# Reshaping an antibody Fv against a cupin domain

Our target is a cupin type-2 domain-containing protein from Pseudomonadota.

Target sequence: MLKFYPRAFPDPGVTRQVLSERPELMVVSFSFEEGAEGKLHDHPHIQSTYVKAGRFRFQVADETFDVGPGDSFVIPSGARHGCVCLEQGELIDTFTPRRDDFLQGA

Starting Fv, numbered sequentially along each chain: VH: EVQLVESGGGLVQPGGSLRLSCAASGYTFNNYAIHWVRQAPGKGLEWVGMIVPRDGATRFNPNFKDRFTISADTSKNTAYLQMNSLRAEDTAVYYCATRGGLPLTFAYWGQGTLVTVSS VL: DIQMTQSPSSLSASVGDRVTITCKSSQSLYSEFLDINYLAWYQQKPGKAPKLLIYWASKLQSGVPSRFSGSGSGTDFTLTISSLQPEDFATYYCQQYYDELATFGQGTKVEIK

Predicted complex (target, then binder):
């Protein structure tokens, strides 16, 4: 029943791994080295981000804020967002609908 | 003090194989990718590839596809570069390096180990 | 792939001279979010590993003498040595770390005379 997905490297010092998915919902792990940037982007998917470990500085639309373990927030559809890892850590992102682009091959 | 020490270089015939080691100390090995960079005699620096030690994930310079593999042994804080089907153009000094924290670039380098591929 | 081009390929200079080396990338290395450029400079002496001098295009690595400086943004970058010292005769490399492939320039050899 458990499916194991391959790792991808979307940015330097960032490792992505899909954890679970179905068409309506996807859970993804992003592991960051200290100082690594998740570069600014946007997508139509609604994203809930949970900080599993570390500390991060996020920009969501025009707002910048710092988050640490246990913090969570929602990024609305189409909002530009990015982050930088302040202390080595991991984000657990949930998307609705599923990010089909994360299921393409390497 | 962060230290990276390469070993395993030497003379090898074309078509042969060689495994290089990069022993790391002075930081948490699992937290940072280990990179391999090579330099042919009289030439510039060329990135070979990297490994994320905590999960074994790797990425390679496309120019080295299928002949080289990278592995790590987290119990020994050591990364390895396995080179197969060696050619004369693979003659180089092989360095390991790490992208530690900020500024997320190669702040720490080993001394290098020479690989010579010659008949 | 991001390509890195340095110039000149070599130069000769005297102790005390100001030396300028340029590096161009085939695409922008600029981060809007962080307001930094993913460009580094290394010094390498014969038989030695490269040594990081400058990161983020302009930030001096700890322990590097202040006569070294970096400037530029986007695609055009410059390393300057304000007053060349005998220990500065070496080869210098720029390197992009904007993407995961890490690409170095061809190098610039700085020689005495």
């Amino acid at each position: 029943m458990l499916k194991f997905y391959p790792r991808a490297f979307p940015d330097p010092g960032v490792t992505r791994q899909v954890l679970s998915e179905r068409p309506e919902l996807m859970v993804v792990s992003f592991s960051f080295e200290e100082g690594a940037e998740g570069k600014l982007h946007d997508h139509p998917h609604i994203q809930s981000t949970y900080v599993k470990a570390g500390r991060f500085r996020f920009q969501v639309a025009d707002e910048t804020f710092d988050v640490g373990p246990g913090d969570s927030f929602v990024i609305p559809s189409g909002a530009r967002h990015g982050c930088v890892c302040l202390e080595q850590g991991e984000l657990i992102d949930t998307f609705t609908p599923r990010r089909d682009d994360f299921l393409q091959g390497a | 003090e962060v230290q990276l020490v390469e070993s395993g270089g030497g003379l090898v015939q074309p078509g042969g194989s060689l495994r290089l080691s990069c022993a790391a100390s002075g930081y948490t090995f699992n937290n940072y990718a280990i990179h391999w960079v090579r330099q042919a005699p009289g030439k510039g620096l060329e990135w070979v590839g990297m490994i994320v030690p905590r999960d074994g994930a790797t990425r390679f310079n496309p120019n080295f596809k299928d002949r080289f593999t990278i592995s790590a042994d987290t119990s020994k804080n050591t990364a390895y570069l396995q080179m197969n089907s060696l050619r004369a153009e693979d003659t180089a000094v092989y360095y390991c390096a790490t992208r530690g924290g900020l500024p997320l670039t190669f702040a720490y380098w080993g001394q290098g180990t020479l690989v010579t591929v010659s008949s | 792939d991001i390509q890195m081009t340095q110039s000149p390929s070599s130069l000769s200079a005297s102790v005390g001279d100001r030396v300028t080396i340029t590096c161009k990338s085939s695409q922008s290395l600029y981060s809007e979010f962080l307001d930094i450029n993913y460009l580094a400079w290394y010094q390498q002496k014969p038989g030695k590993a490269p040594k990081l001098l400058i990161y983020w295009a302009s930030k001096l690595q700890s322990g590097v003498p202040s006569r070294f400086s970096g400037s530029g943004s986007g695609t055009d970058f410059t390393l300057t040595i304000s007053s060349l010292q005998p220990e500065d005769f070496a080869t210098y490399y720029c390197q992009q770390y904007y993407d995961e492939l890490a690409t170095f320039g061809q190098g610039t050899k700085v020689e005495i005379k």

Every structure and binding outcome here is a computer prediction, and none is measured.

## Heavy CDR2 and light CDR1

We begin with heavy R54T/A57D. Heavy Arg54 just grazes target Ser31 and Gln88, while heavy Ala57 rests against target Arg7 and Phe9. Should we make these substitutions, recognition of the target is predicted to deteriorate sharply. The model finds no convincing way to dock this mutant. An aspartate may be unwelcome beside the ring of Phe9, though we cannot separate that from the loss of the arginine.

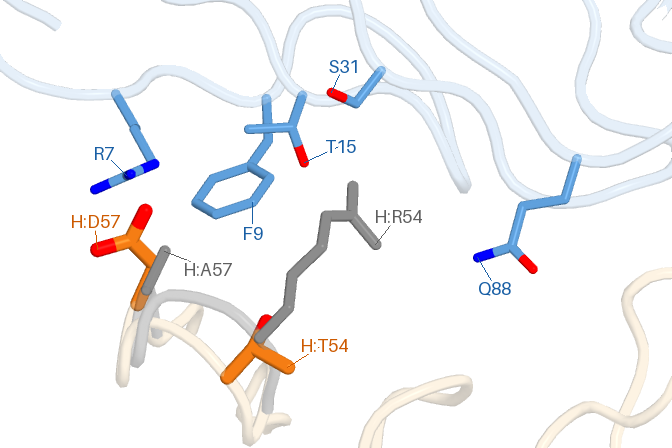
Heavy R54T/A57D near target Arg7, Phe9, Ser31 and Gln88, with old side chains gray, new ones orange and target residues blue. Here and below, any dashes link polar atoms that lie close in one sampled model; the discussion ignores those that don't recur across predictions.

Now take light S31R/L34N. Light Ser31 hydrogen-bonds to target Glu37, and light Leu34 lies against Glu37 and Val84, both on target strands. Mutant versus parent sequence, in predicted binding: a large advantage to the parent. No reliable complex emerges. Arginine sounds like a good partner for glutamate, but it may not fit in a serine's space, and asparagine gives up leucine's nonpolar surface.

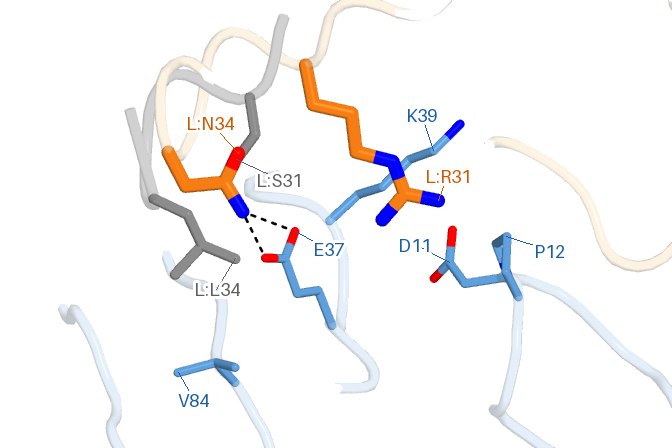
Light S31R/L34N beside target Glu37, Lys39 and Val84.

## Heavy CDR3 and the surrounding loops

Next we combine heavy L104F with light F33Y. Heavy Leu104 touches target Gly35 and Ala36; light Phe33 nestles among target Glu37, Leu40, Arg57, Gln59, Cys83 and Val84. According to the structural model, the pair increases binding, so this mutant becomes the parent sequence.

Light Tyr33 keeps most of the ring's contacts and adds a hydrogen bond to the backbone of target Arg57. Heavy Phe104 meets Pro12 in a target loop. Nearby, heavy Pro103 gains contact with target Pro12 and Gly13, and heavy Arg99 hydrogen-bonds to the backbone of target Glu34, while heavy Tyr32 loses touch with target Glu33. The benefit could come from the new hydroxyl, a reseated heavy CDR3, or both.

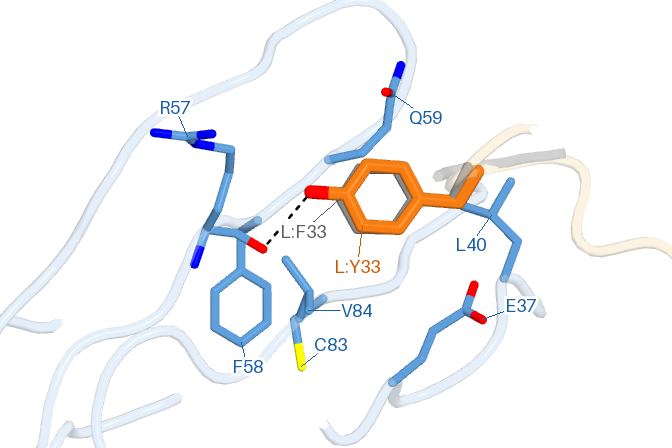
Light F33Y among target Glu37, Leu40, Arg57, Gln59, Cys83 and Val84.

What about heavy R59D/P103N? Heavy Arg59 leans on target Phe9, and heavy Pro103 fits against target Pro12, Gly13 and Ala36. This mutant is thought to leave the antibody far less able to bind, and its placement is uncertain. Both positions acquire short polar side chains, which probably suit these largely nonpolar contacts poorly.

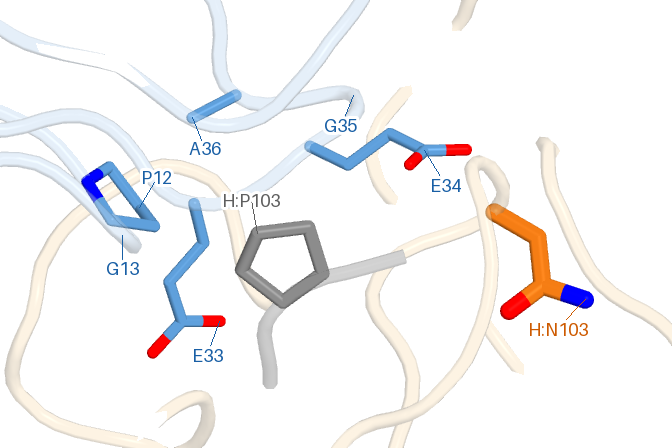
Heavy P103N, overlaid on the parent's pose, near target Pro12, Gly13 and Ala36.

Heavy G56K replaces a CDR2 glycine that has no lasting contact with the target. The mutant shows essentially unchanged predicted binding, and we keep the parent sequence. The lysine finds no steady partner either, which presumably explains the tolerance.

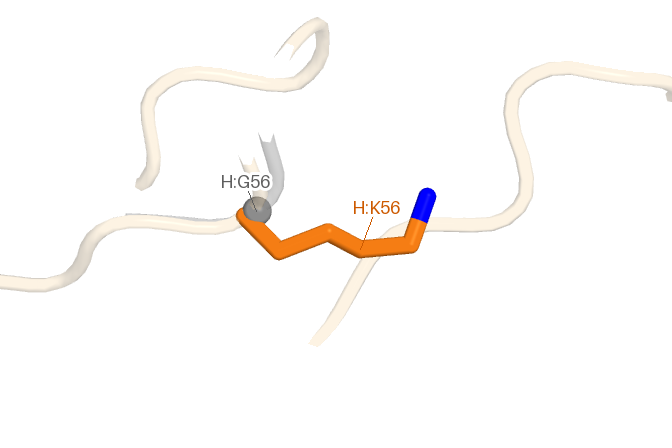
Heavy G56K, with no target residue close enough to draw.

Now we pair heavy M50L with light Y33E. Heavy Met50 touches target Phe9, and light Tyr33 occupies the patch around target Leu40 and Val84. Should both substitutions be made, recognition is expected to deteriorate badly. We get no dependable structure. Glutamate removes the ring and brings negative charge near target Glu37, a plausible cause, although this mutant cannot tell us what the leucine contributes.

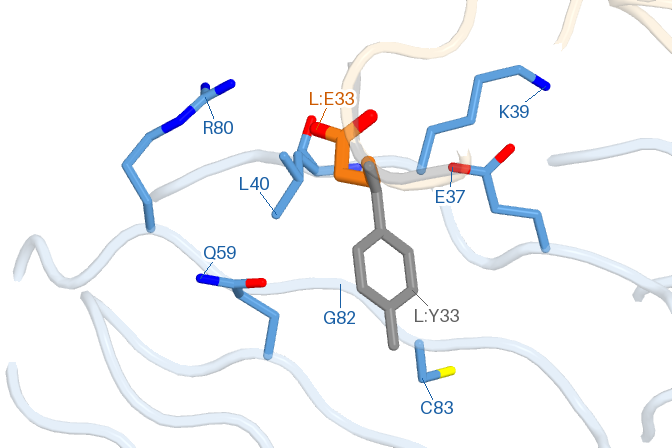
Light Y33E, overlaid on the parent's pose, near target Glu37, Leu40, Gln59 and Cys83.

Heavy L102P/P103R alters two neighbors in CDR3. Heavy Leu102 covers target Gly35, and heavy Pro103, as we know, sits against target Pro12, Gly13 and Ala36. Mutant versus parent sequence, in computed binding: the parent wins by a wide margin. The model cannot settle on a complex. Moving the proline may bend the loop differently, and arginine may be too bulky for such a close approach.

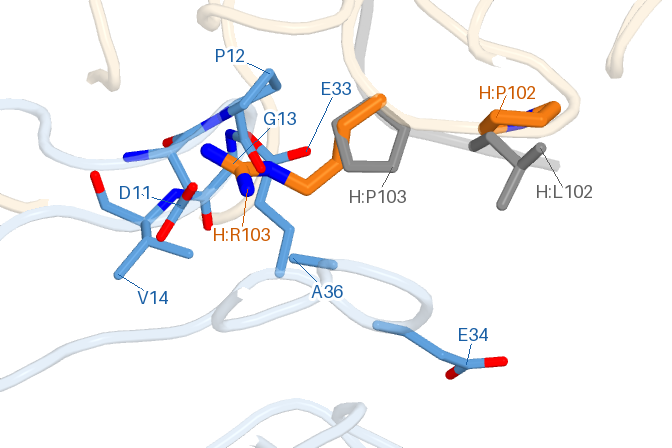
Heavy L102P/P103R, overlaid on the parent's pose, near target Pro12, Gly13, Glu34 and Ala36.

Consider heavy P103F with light Y33V, replacing that same proline and the tyrosine bonded to target Arg57. According to the model, these substitutions greatly decrease binding, leaving no trustworthy arrangement. Both newcomers are hydrophobic, so that property alone seems insufficient: phenylalanine may crowd the target loop, and valine lacks tyrosine's reach.

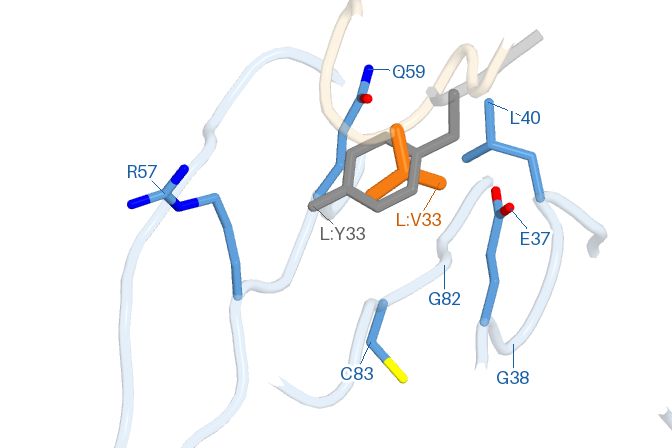
Light Y33V near target Glu37, Leu40, Arg57 and Cys83.

## Around target Phe9 and Glu33

Heavy R59L changes only the arginine lying against target Phe9. This substitution is predicted to leave the antibody better able to bind, and we carry it into the parent sequence. Heavy Leu59 touches the same ring, so there is no new partner to explain the gain. Leucine probably offers a better nonpolar match, with no charge to shield from water.

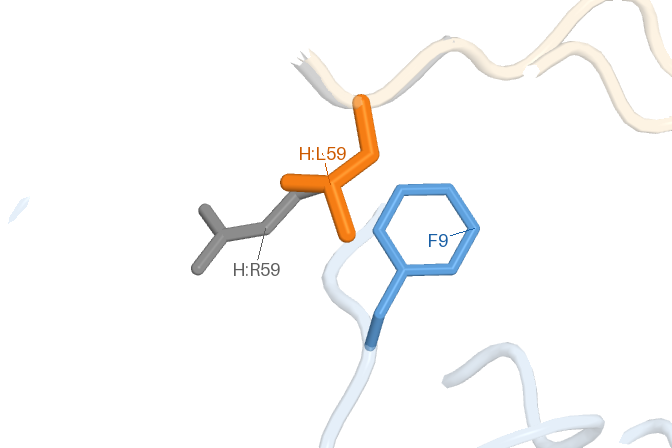
Heavy R59L beside target Phe9.

Next comes heavy T58H/R99A. Heavy Thr58 only brushes target Phe9; heavy Arg99 forms a salt bridge with target Glu33 and a hydrogen bond to the backbone of target Glu34. The mutant shows severely reduced binding in the model, with no clear docking position. Alanine can make neither of arginine's bonds, which is the likelier cause, though the histidine may contribute.

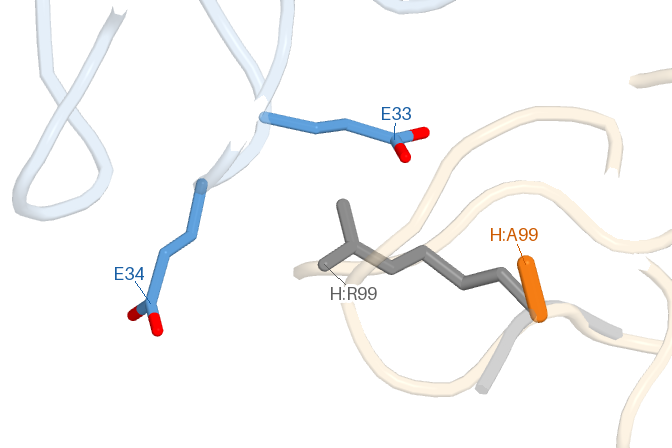
Heavy R99A, overlaid on the parent's pose, beside target Glu33 and Glu34.

Heavy T58E changes just that threonine at the edge of target Phe9. Should we make it, predicted recognition continues about unaltered, so the parent sequence stands. Glutamate also merely skims the ring. Such tolerance supports the idea that losing heavy Arg99 is what hurts the previous mutant.

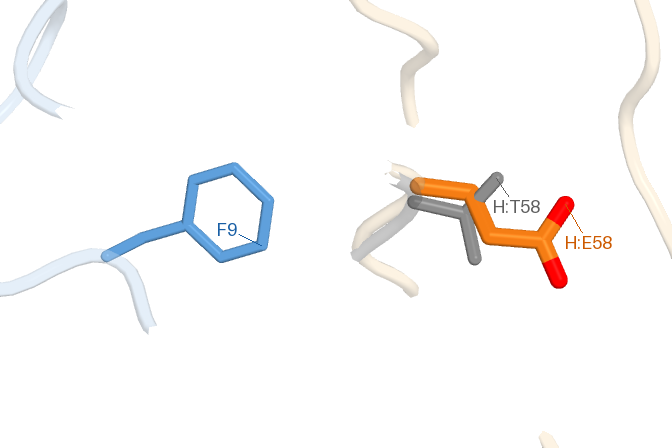
Heavy T58E near target Phe9.

## The target's strands and its Phe9–Pro12 loop

Light L34Y replaces the leucine against target Glu37 and Val84. Tyrosine versus the parent sequence, in predicted binding: a strong advantage to the parent. The new contacts cannot be assigned reliably, but this substitution acts alone, so the position matters. A space that suits leucine may be too tight for tyrosine.

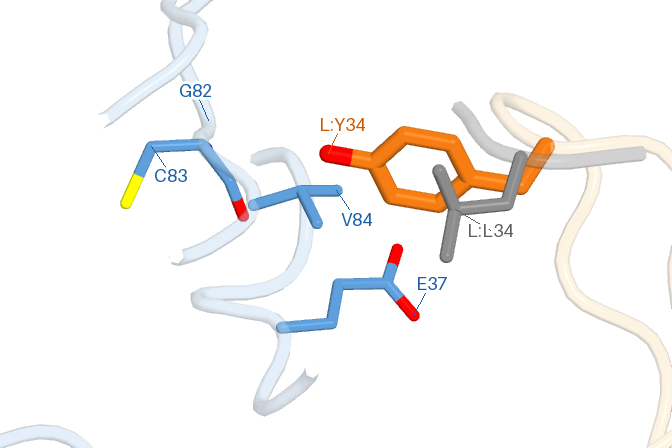
Light L34Y near target Glu37, Gly82, Cys83 and Val84.

Next door is light Y33K. In the parent sequence, this tyrosine contacts target Glu37, Leu40, Gln59 and Gly82 through Val84, and bonds to the backbone of target Arg57. According to the model, lysine decreases binding drastically, and no credible complex forms. Any attraction to Glu37 apparently cannot replace a broad, flat ring.

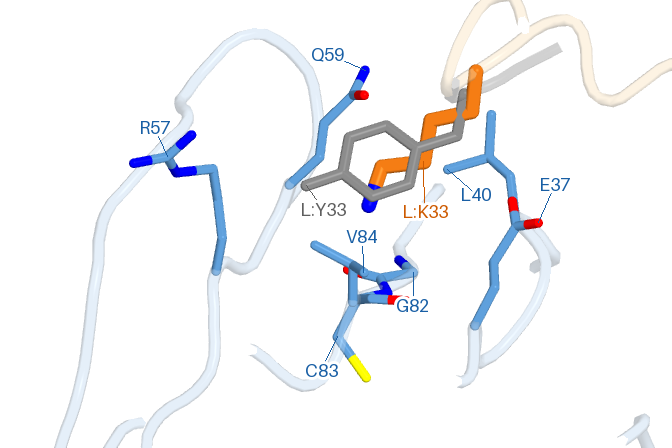
Light Y33K among target Glu37, Leu40, Arg57, Gln59 and Val84.

Now try heavy L59I with light Y38W. Heavy Leu59 rests on target Phe9, while light Tyr38 hydrogen-bonds to target Glu37 and lies along target Lys39. The mutant is expected to be much less able to bind, and its orientation is unresolved. Tryptophan adds bulk and removes the hydroxyl, while isoleucine branches closer to the backbone; either could spoil the fit.

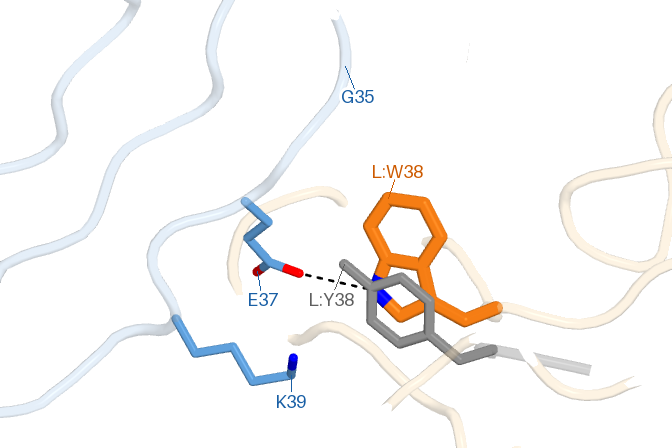
Light Y38W near target Gly35, Glu37 and Lys39.

Heavy F104L with light Y33K replaces the rings touching target Pro12 and the target's Leu40 patch, respectively. This mutant shows greatly reduced predicted binding, again without a well-defined complex. The lysine alone already causes a large loss, so we learn little about restoring the leucine.

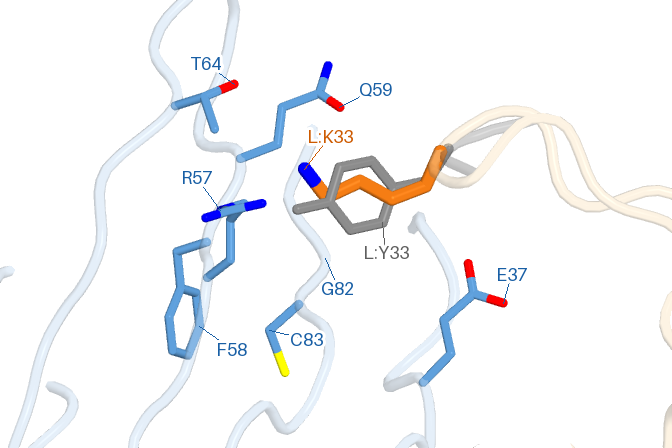
Light Y33K near target Glu37, Arg57, Gln59 and Cys83.

Heavy M50L/G56K changes the methionine against target Phe9 and the glycine with no steady partner. Should we make both substitutions, recognition is predicted to improve, and this becomes the parent sequence. Heavy Leu50 still touches Phe9, and heavy Lys56 has no lasting contact, so the contacts do not explain the gain. Since G56K alone is neutral in an earlier parent, a snugger leucine is plausible, but M50L is never tested by itself.

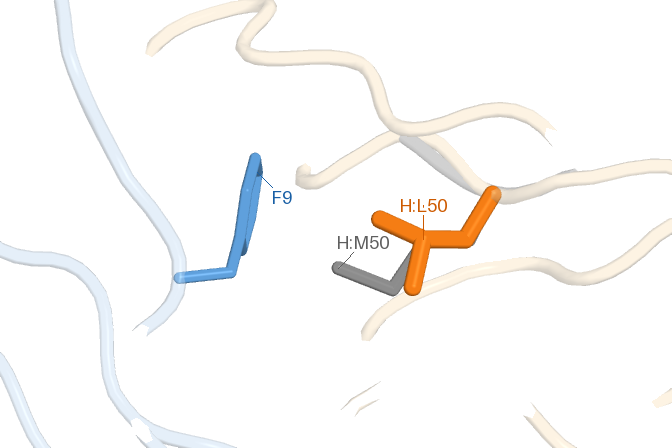
Heavy M50L beside target Phe9.

## The whole interface

That mutant is our best overall. It carries heavy M50L/G56K/R59L/L104F and light F33Y, and is predicted to bind far better than the starting Fv, with a confidently modelled interface.

Final sequence: VH: EVQLVESGGGLVQPGGSLRLSCAASGYTFNNYAIHWVRQAPGKGLEWVGLIVPRDKATLFNPNFKDRFTISADTSKNTAYLQMNSLRAEDTAVYYCATRGGLPFTFAYWGQGTLVTVSS VL: DIQMTQSPSSLSASVGDRVTITCKSSQSLYSEYLDINYLAWYQQKPGKAPKLLIYWASKLQSGVPSRFSGSGSGTDFTLTISSLQPEDFATYYCQQYYDELATFGQGTKVEIK

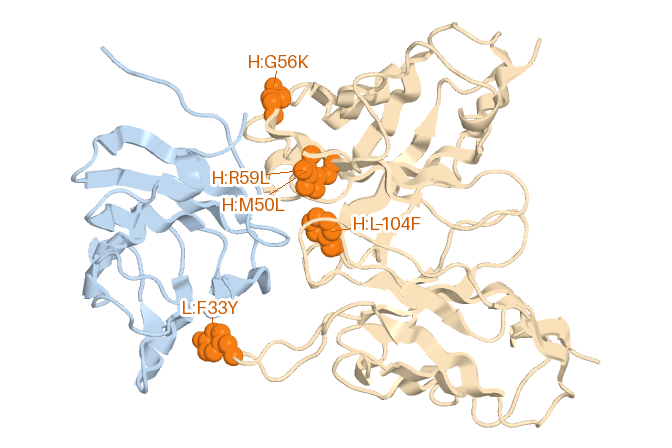
The final complex, with the target pale blue, the binder pale orange and side chains that differ from the start as orange spheres.

So what does this target want? Around its Phe9, the predictions favor nonpolar side chains: leucines at heavy 50 and 59, alongside heavy Val52 and Ala57. At its Pro12 and Gly13, they favor keeping heavy Pro103 with Phe104 beside it. Across its strands, they favor an aromatic ring at light 33, tyrosine in our best design, and leucine at light 34.

Polar contacts complete the modelled interface. Heavy Arg99 pairs with target Glu33, and light Ser31 and Tyr38 hydrogen-bond to target Glu37. Salt bridges also join heavy Asp55 to target Arg7 and light Glu32 to target Arg80, though no mutant tests them.

Heavy 56 and 58 appear to tolerate some change. The clearest predicted penalties come from lysine at light 33 and tyrosine at light 34. With less certainty, because the substitutions come in pairs, the predictions also discourage aspartate at heavy 57 or 59, replacing heavy Arg99 or Pro103, and enlarging light Ser31 or Tyr38.